# Reading an antibody interface, swap by swap

The target, a bacterial bAvd-like domain-containing protein: MSELPIIQRTHDLIKWYVPILNKLPRDHKFMLGDRIVSALYDLLEGLVRARYSRDKLDLLQSLNAQLSVLRHQTRLLLDFELISSKRFQFANQHLDAIGSELGGWIKRQQTFRPVEAA

The starting binder, an antibody Fv: VH: EVQLVESGGGLVQPGGSLRLSCAASGFTFDDYDMNWVRQAPGKGLEWVGQIDTKSDSYTTHYAESVKGRFTISRDDSKNSLYLQMNSLKTEDTAVYYCARANFFASYSFDYWGQGTTVTVSS VL: DIVMTQTPLSLSVTPGQPASISCKSSQSLLNGEGIDYLNWVLQKPGQSPQRLIYEADIRSSGVPDRFSGSGSGTDFTLKISRVEAEDVGVYYCMQNRDLYTFGQGTKLEIK

Numbering runs sequentially along each chain and follows no antibody scheme. Binder residues carry VH or VL, and residues without a chain label are the target's.

The site is made of helices and adjoining loops. It offers the positive side chains of K23, R26, K86 and R87, along with nonpolar surface from W16, I20, P25, L82 and F90. At the start, VH covers the region around K23 and R26 and reaches L82, while VL faces W16 and the stretch from S84 to F90.

All structures and binding outcomes here are computed, reflecting the predicted quality of the interface without any experimental support. Each round is compared with the reference, meaning the best design so far.

## Round 1: VL I58->E

What happens when glutamate replaces this CDR-L2 isoleucine?

Prediction: Predicted affinity increases, and the swap enters the reference. The isoleucine rests against target K86, whereas the glutamate only grazes S85 and K86. Direct contacts do not explain the gain, though a negative charge near the lysine plausibly helps.

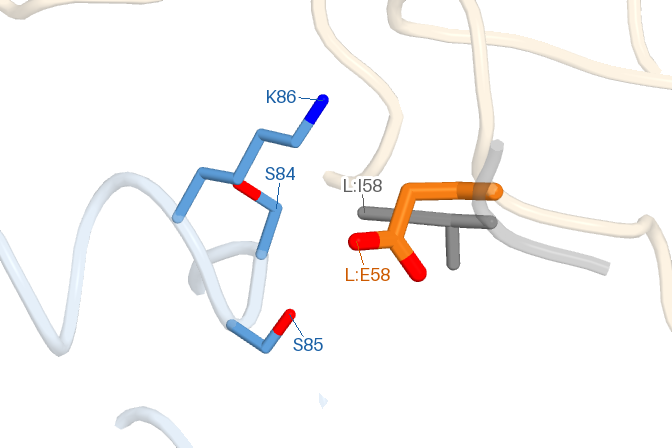
VL I58->E beside target S84, S85 and K86, with the old side chain gray, the new one orange and target residues blue. These views use one predicted model apiece and draw its polar contacts as dashes; the text follows the consensus of the predictions, so the two can differ.

## Round 2: VL D57->P and VL E58->N

How does CDR-L2 fare with proline and asparagine in place of two acids?

Prediction: The variant is predicted to bind far worse and is set aside. In the reference, VL D57 forms a salt bridge with target K86, and VL E58 lies nearby. The variant cannot be placed reliably, so lost charge and a proline-constrained backbone are only possible causes.

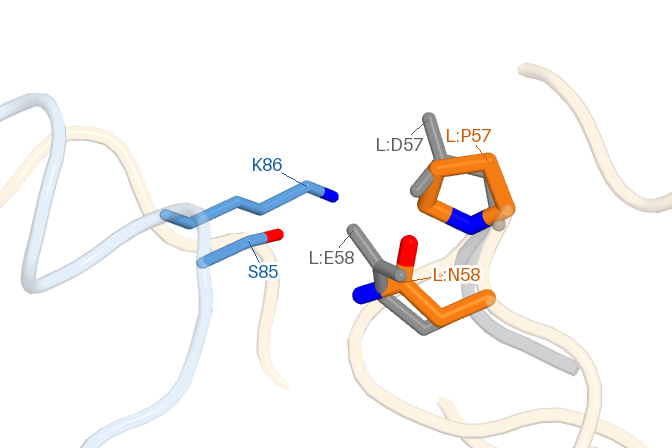
VL D57->P and VL E58->N laid onto the earlier design's pose, near target S85 and K86.

## Round 3: VL I35->N and VL E55->S

What do neutral polar side chains do at these CDR-L1 and CDR-L2 positions?

Prediction: Predicted affinity falls sharply, so the reference stands. VL I35 lies against target K86 and R87, while VL E55 hydrogen-bonds to S84 and makes a backbone hydrogen bond with K86. The swaps may weaken both footholds, but no dependable pose emerges and neither is tested alone.

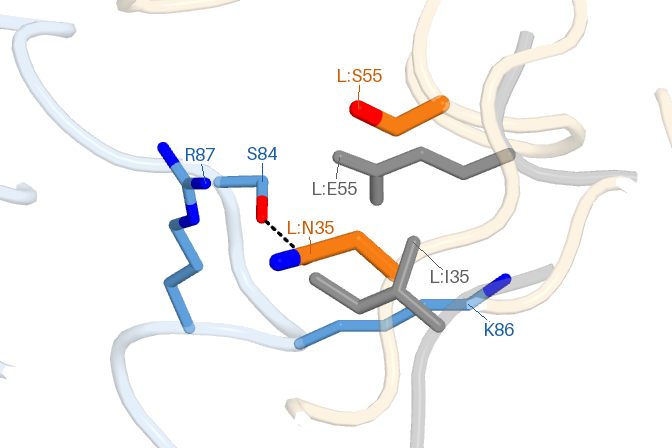
VL I35->N and VL E55->S with target S84, K86 and R87.

## Round 4: VL E58->H

What if this CDR-L2 glutamate alone becomes histidine?

Prediction: The swap is predicted to diminish binding greatly, and glutamate stays. The histidine's contacts are uncertain. Because the glutamate only brushes target S85 and K86, so large a loss suggests that charge matters here, or that a ring fits poorly.

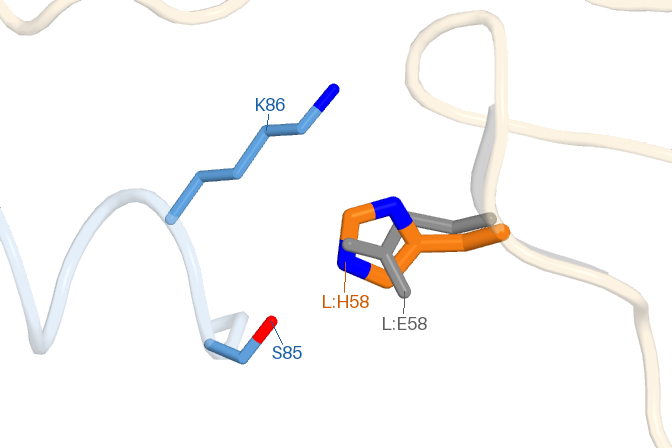
VL E58->H laid onto the earlier design's pose, beside target S85 and K86.

## Round 5: VL G32->V

What follows from turning this CDR-L1 glycine into valine?

Prediction: Predicted affinity is essentially unchanged, and the reference keeps glycine. Glycine skims target F90, and valine skims both W16 and F90. It may be too short to bury much of either aromatic ring.

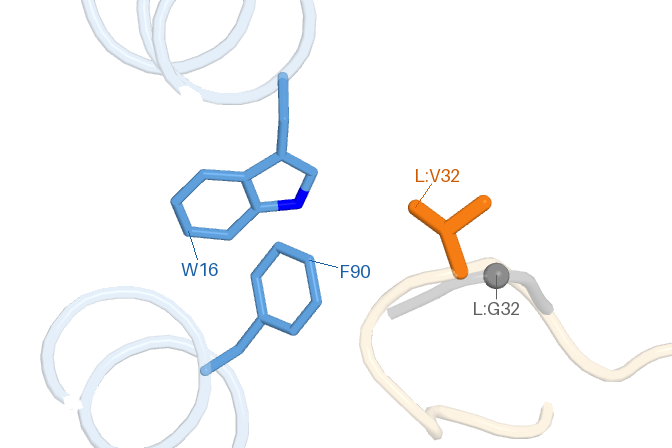
VL G32->V near target W16 and F90.

## Round 6: VH Y107->D and VL E33->Y

How does the design respond when CDR-H3 gains an acid and CDR-L1 trades one for tyrosine?

Prediction: Predicted affinity decreases steeply, and the pair is dropped. VH Y107 hardly meets target K23, but VL E33 hydrogen-bonds to W16, lies against W16 and F90, and forms a salt bridge with R87. That makes the VL swap the likelier cause, although a paired change with no trustworthy pose cannot settle it.

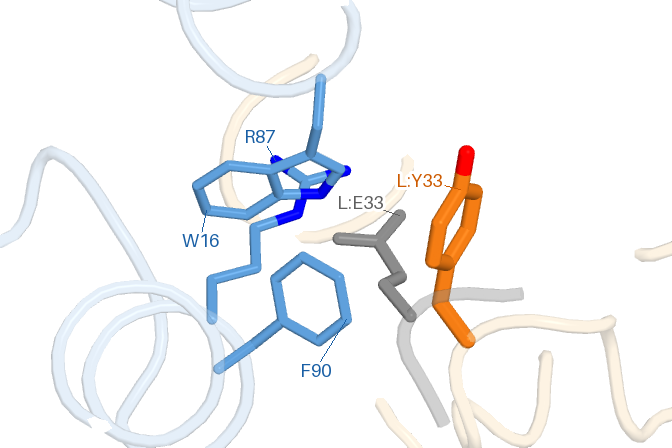
VL E33->Y with target W16, R87 and F90.

## Round 7: VH F104->Q and VL G32->Y

What comes of removing an aromatic ring from CDR-H3 and adding one to CDR-L1?

Prediction: Together the swaps are predicted to boost binding, and both join the reference. VH F104 leans on target L82. The glutamine keeps that contact, also meets P25, and hydrogen-bonds to the backbone of K23.

VL Y32 settles against target W16 and F90, a surface that glycine scarcely reaches, and VL E58 gains a salt bridge with K86. Both the amide's hydrogen bond and the aromatic packing could contribute, so neither swap takes sole credit.

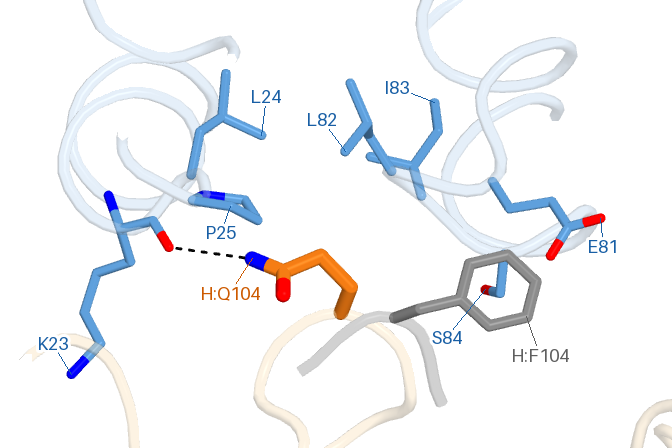
VH F104->Q among target residues including K23, P25 and L82.

## Round 8: VH D31->M and VL E33->L

What happens when nonpolar side chains replace acids in CDR-H1 and CDR-L1?

Prediction: This design is predicted to bind much worse, and both acids remain. VH D31 holds target R26 by a salt bridge and a hydrogen bond to its backbone, while VL E33 bonds to W16 and R87. Methionine and leucine cannot supply such side-chain bonds, a likely explanation even though the new pose is unresolved.

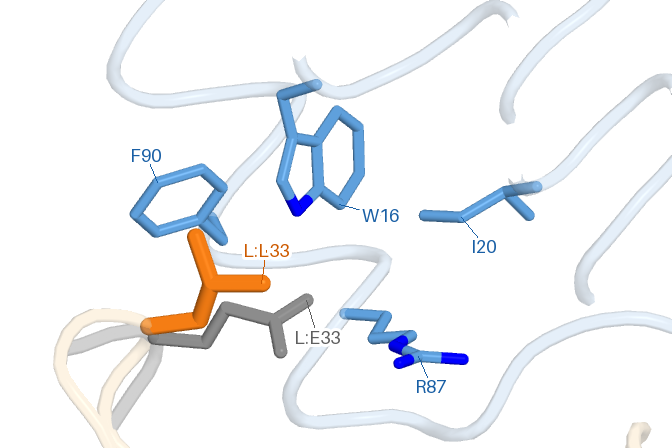
VL E33->L laid onto the earlier design's pose, with target W16, I20, R87 and F90.

## Round 9: VH D31->Y

How does tyrosine fare at this CDR-H1 position, with nothing else changed?

Prediction: Predicted affinity falls a long way, leaving the reference as it is. The variant has no reliable placement. Tyrosine can form hydrogen bonds but is bulky and uncharged, which suggests that target R26 favors the compact, negative aspartate.

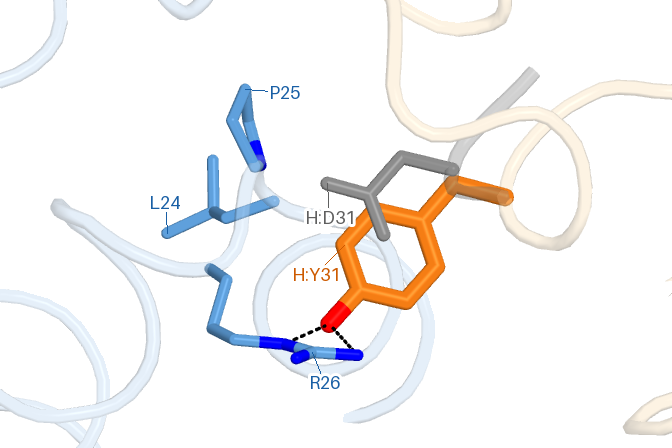
VH D31->Y near target L24, P25 and R26.

## Round 10: VL L99->G

What does removing this CDR-L3 side chain do?

Prediction: Predicted affinity holds about level, and leucine is retained. Neither residue keeps up a contact with the target, so the position probably contributes little to the interface.

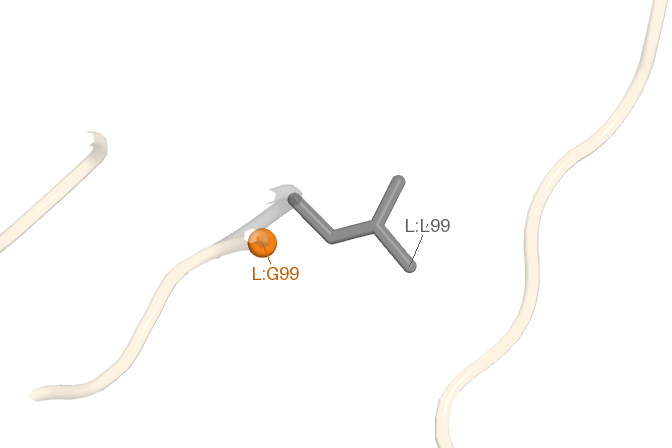
VL L99->G, with no target residue close enough to be drawn.

## Round 11: VH Q104->W

What if tryptophan takes the place of the CDR-H3 glutamine?

Prediction: Predicted affinity decreases, so glutamine stays. Tryptophan covers target L24 as well as P25 and L82, but the hydrogen bond to the K23 backbone disappears, as does the salt bridge between VH D31 and R26. The extra nonpolar contact apparently does not repay those polar losses.

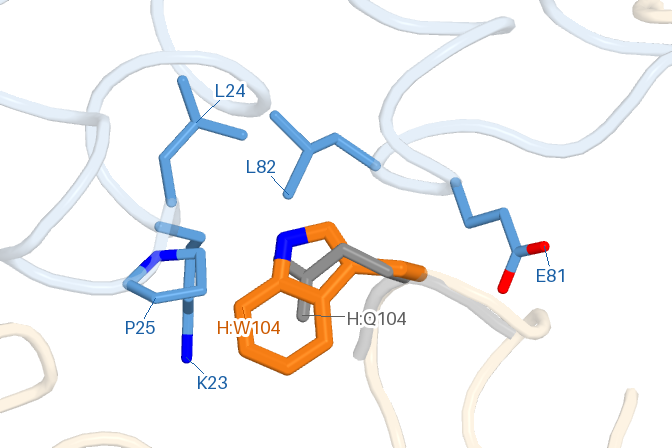
VH Q104->W with target K23, L24, P25, E81 and L82.

## Round 12: VH Y107->D

What does this CDR-H3 swap from round 6 do by itself?

Prediction: The design is predicted to bind better and becomes the reference. Tyrosine only grazes target K23, and aspartate has no lasting target contact, so contacts leave the gain unexplained. Longer-range attraction to a positively charged site is one possibility.

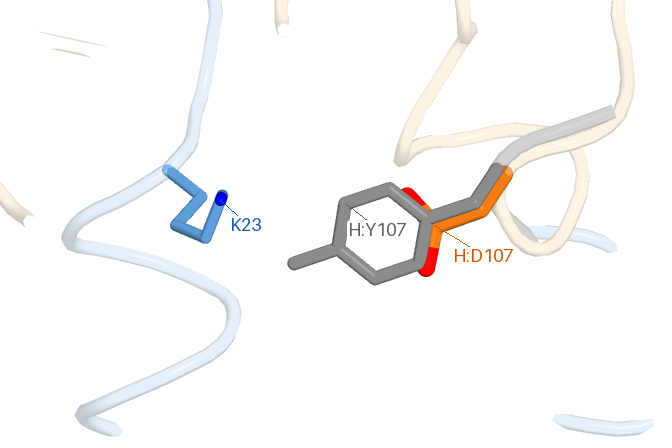
VH Y107->D near target K23.

## Round 13: VL E33->Y

And what does the CDR-L1 swap from round 6 do as the only change?

Prediction: It is predicted to diminish binding severely and is discarded. No convincing pose is found, but tyrosine cannot reproduce the glutamate's salt bridge with target R87 and may lose its hydrogen bond to W16. Read with round 12, this points to VL E33->Y as the source of the loss in round 6, where it probably masks a useful partner.

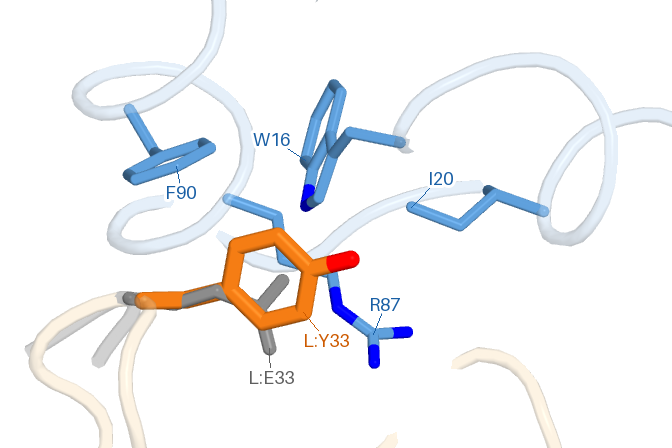
VL E33->Y laid onto the earlier design's pose, with target W16, I20, R87 and F90.

## Round 14: VH T53->R and VH F103->Y

What results from an arginine in CDR-H2 and an added hydroxyl in CDR-H3?

Prediction: Predicted affinity rises, and both swaps are carried forward. VH T53 makes no sustained target contact, whereas arginine lies along K23, bringing two positive charges close. VH Y103 keeps the phenylalanine's contacts with I20 and K23, and VH T28 now rests against R26.

The added packing may outweigh the repulsion, perhaps because VH D56 offers K23 a countercharge. The share of each swap is unknown.

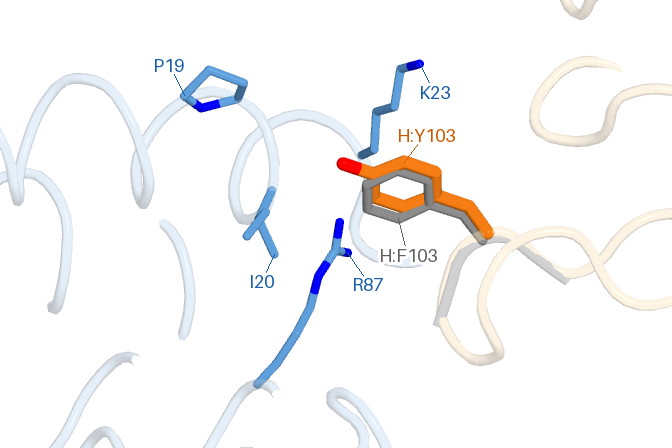
VH F103->Y with target P19, I20, K23 and R87.

## Round 15: VH Y103->V and VL E58->L

How do branched nonpolar side chains fare at these CDR-H3 and CDR-L2 positions?

Prediction: The variant is predicted to bind worse, and neither swap is kept. Valine still meets target K23 but no longer reaches I20. Leucine lies against K86, giving up the glutamate's salt bridge to it and hydrogen bond to S85. Either loss could account for the decline.

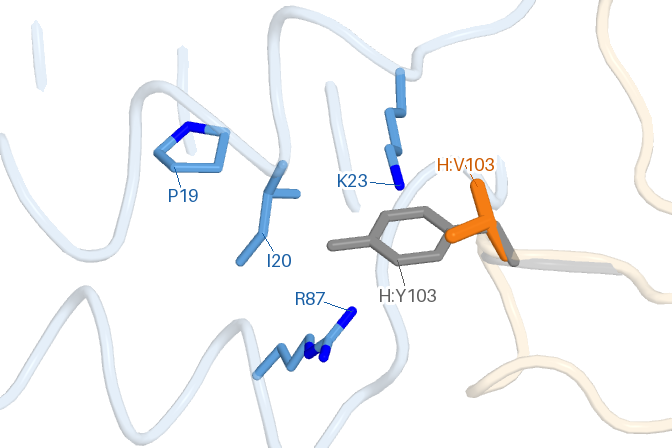
VH Y103->V with target P19, I20, K23 and R87.

## Round 16: VH S55->Q

What happens when this CDR-H2 serine becomes the longer glutamine?

Prediction: Predicted affinity decreases greatly, and serine stays. Serine just brushes target K23, while glutamine hydrogen-bonds to the L24 backbone and presses against R26.

The neighbors rearrange too. VH D31 gains contact with P25, and VH R53 exchanges its like-charge approach to K23 for a hydrogen bond to that residue's backbone. However, R26 loses its salt bridge with VH D31 and its contact with VH T28, and now has the positive VH K54 close by. The disruption around R26 seems to outweigh the new bonds.

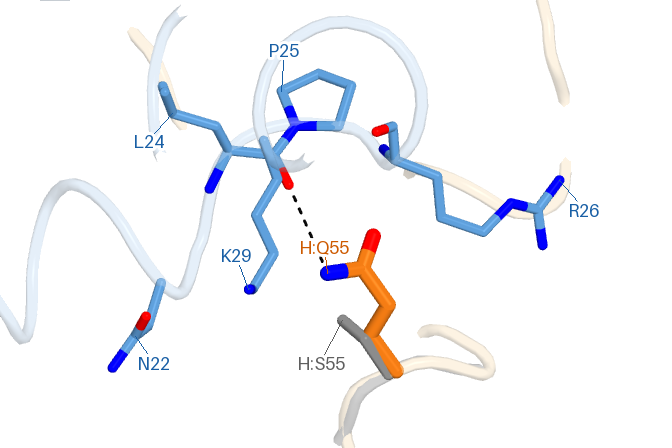
VH S55->Q, with the old binder laid onto the new pose, near target N22, L24, P25, R26 and K29.

## The resulting design

The best design overall is the reference from round 14: VH: EVQLVESGGGLVQPGGSLRLSCAASGFTFDDYDMNWVRQAPGKGLEWVGQIDRKSDSYTTHYAESVKGRFTISRDDSKNSLYLQMNSLKTEDTAVYYCARANYQASDSFDYWGQGTTVTVSS VL: DIVMTQTPLSLSVTPGQPASISCKSSQSLLNYEGIDYLNWVLQKPGQSPQRLIYEADERSSGVPDRFSGSGSGTDFTLKISRVEAEDVGVYYCMQNRDLYTFGQGTKLEIK

It carries VH T53->R, VH F103->Y, VH F104->Q, VH Y107->D, VL G32->Y and VL I58->E. It is predicted to bind far better than the start, and its interface is modelled with confidence.

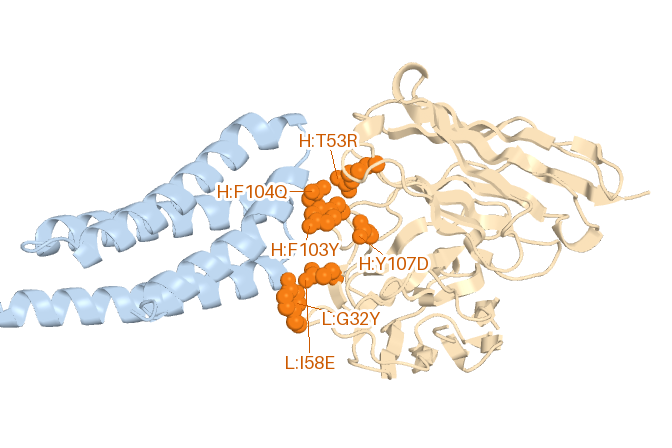
The whole final complex, with the target pale blue, the binder pale orange and side chains that differ from the start as orange spheres.

## What this target wants from a binder

Above all, the predictions favor acids facing the target's positive residues: VH D30 and VH D31 at R26, VH D56 at K23, VL E33 at R87, and VL E55, VL D57 and VL E58 around K86. Single swaps support this most directly at VH 31, VL 33 and VL 58. Aspartate is also preferred to tyrosine at VH 107, despite making no steady contact.

Between these charges, the favored design has an aromatic ring at VH 103 against I20 and K23, tyrosine at VL 32 against W16, isoleucine at VL 35 against K86 and R87, and arginine at VH 53 along K23. Support for these comes from paired swaps, so it is less direct. At VH 104, the predictions prefer glutamine, which both packs and bonds to the target backbone, over tryptophan.

They argue against trading the anchoring acids for neutral or bulky residues, and against lengthening VH S55 to glutamine, whose new contacts come with a disturbed arrangement around target R26.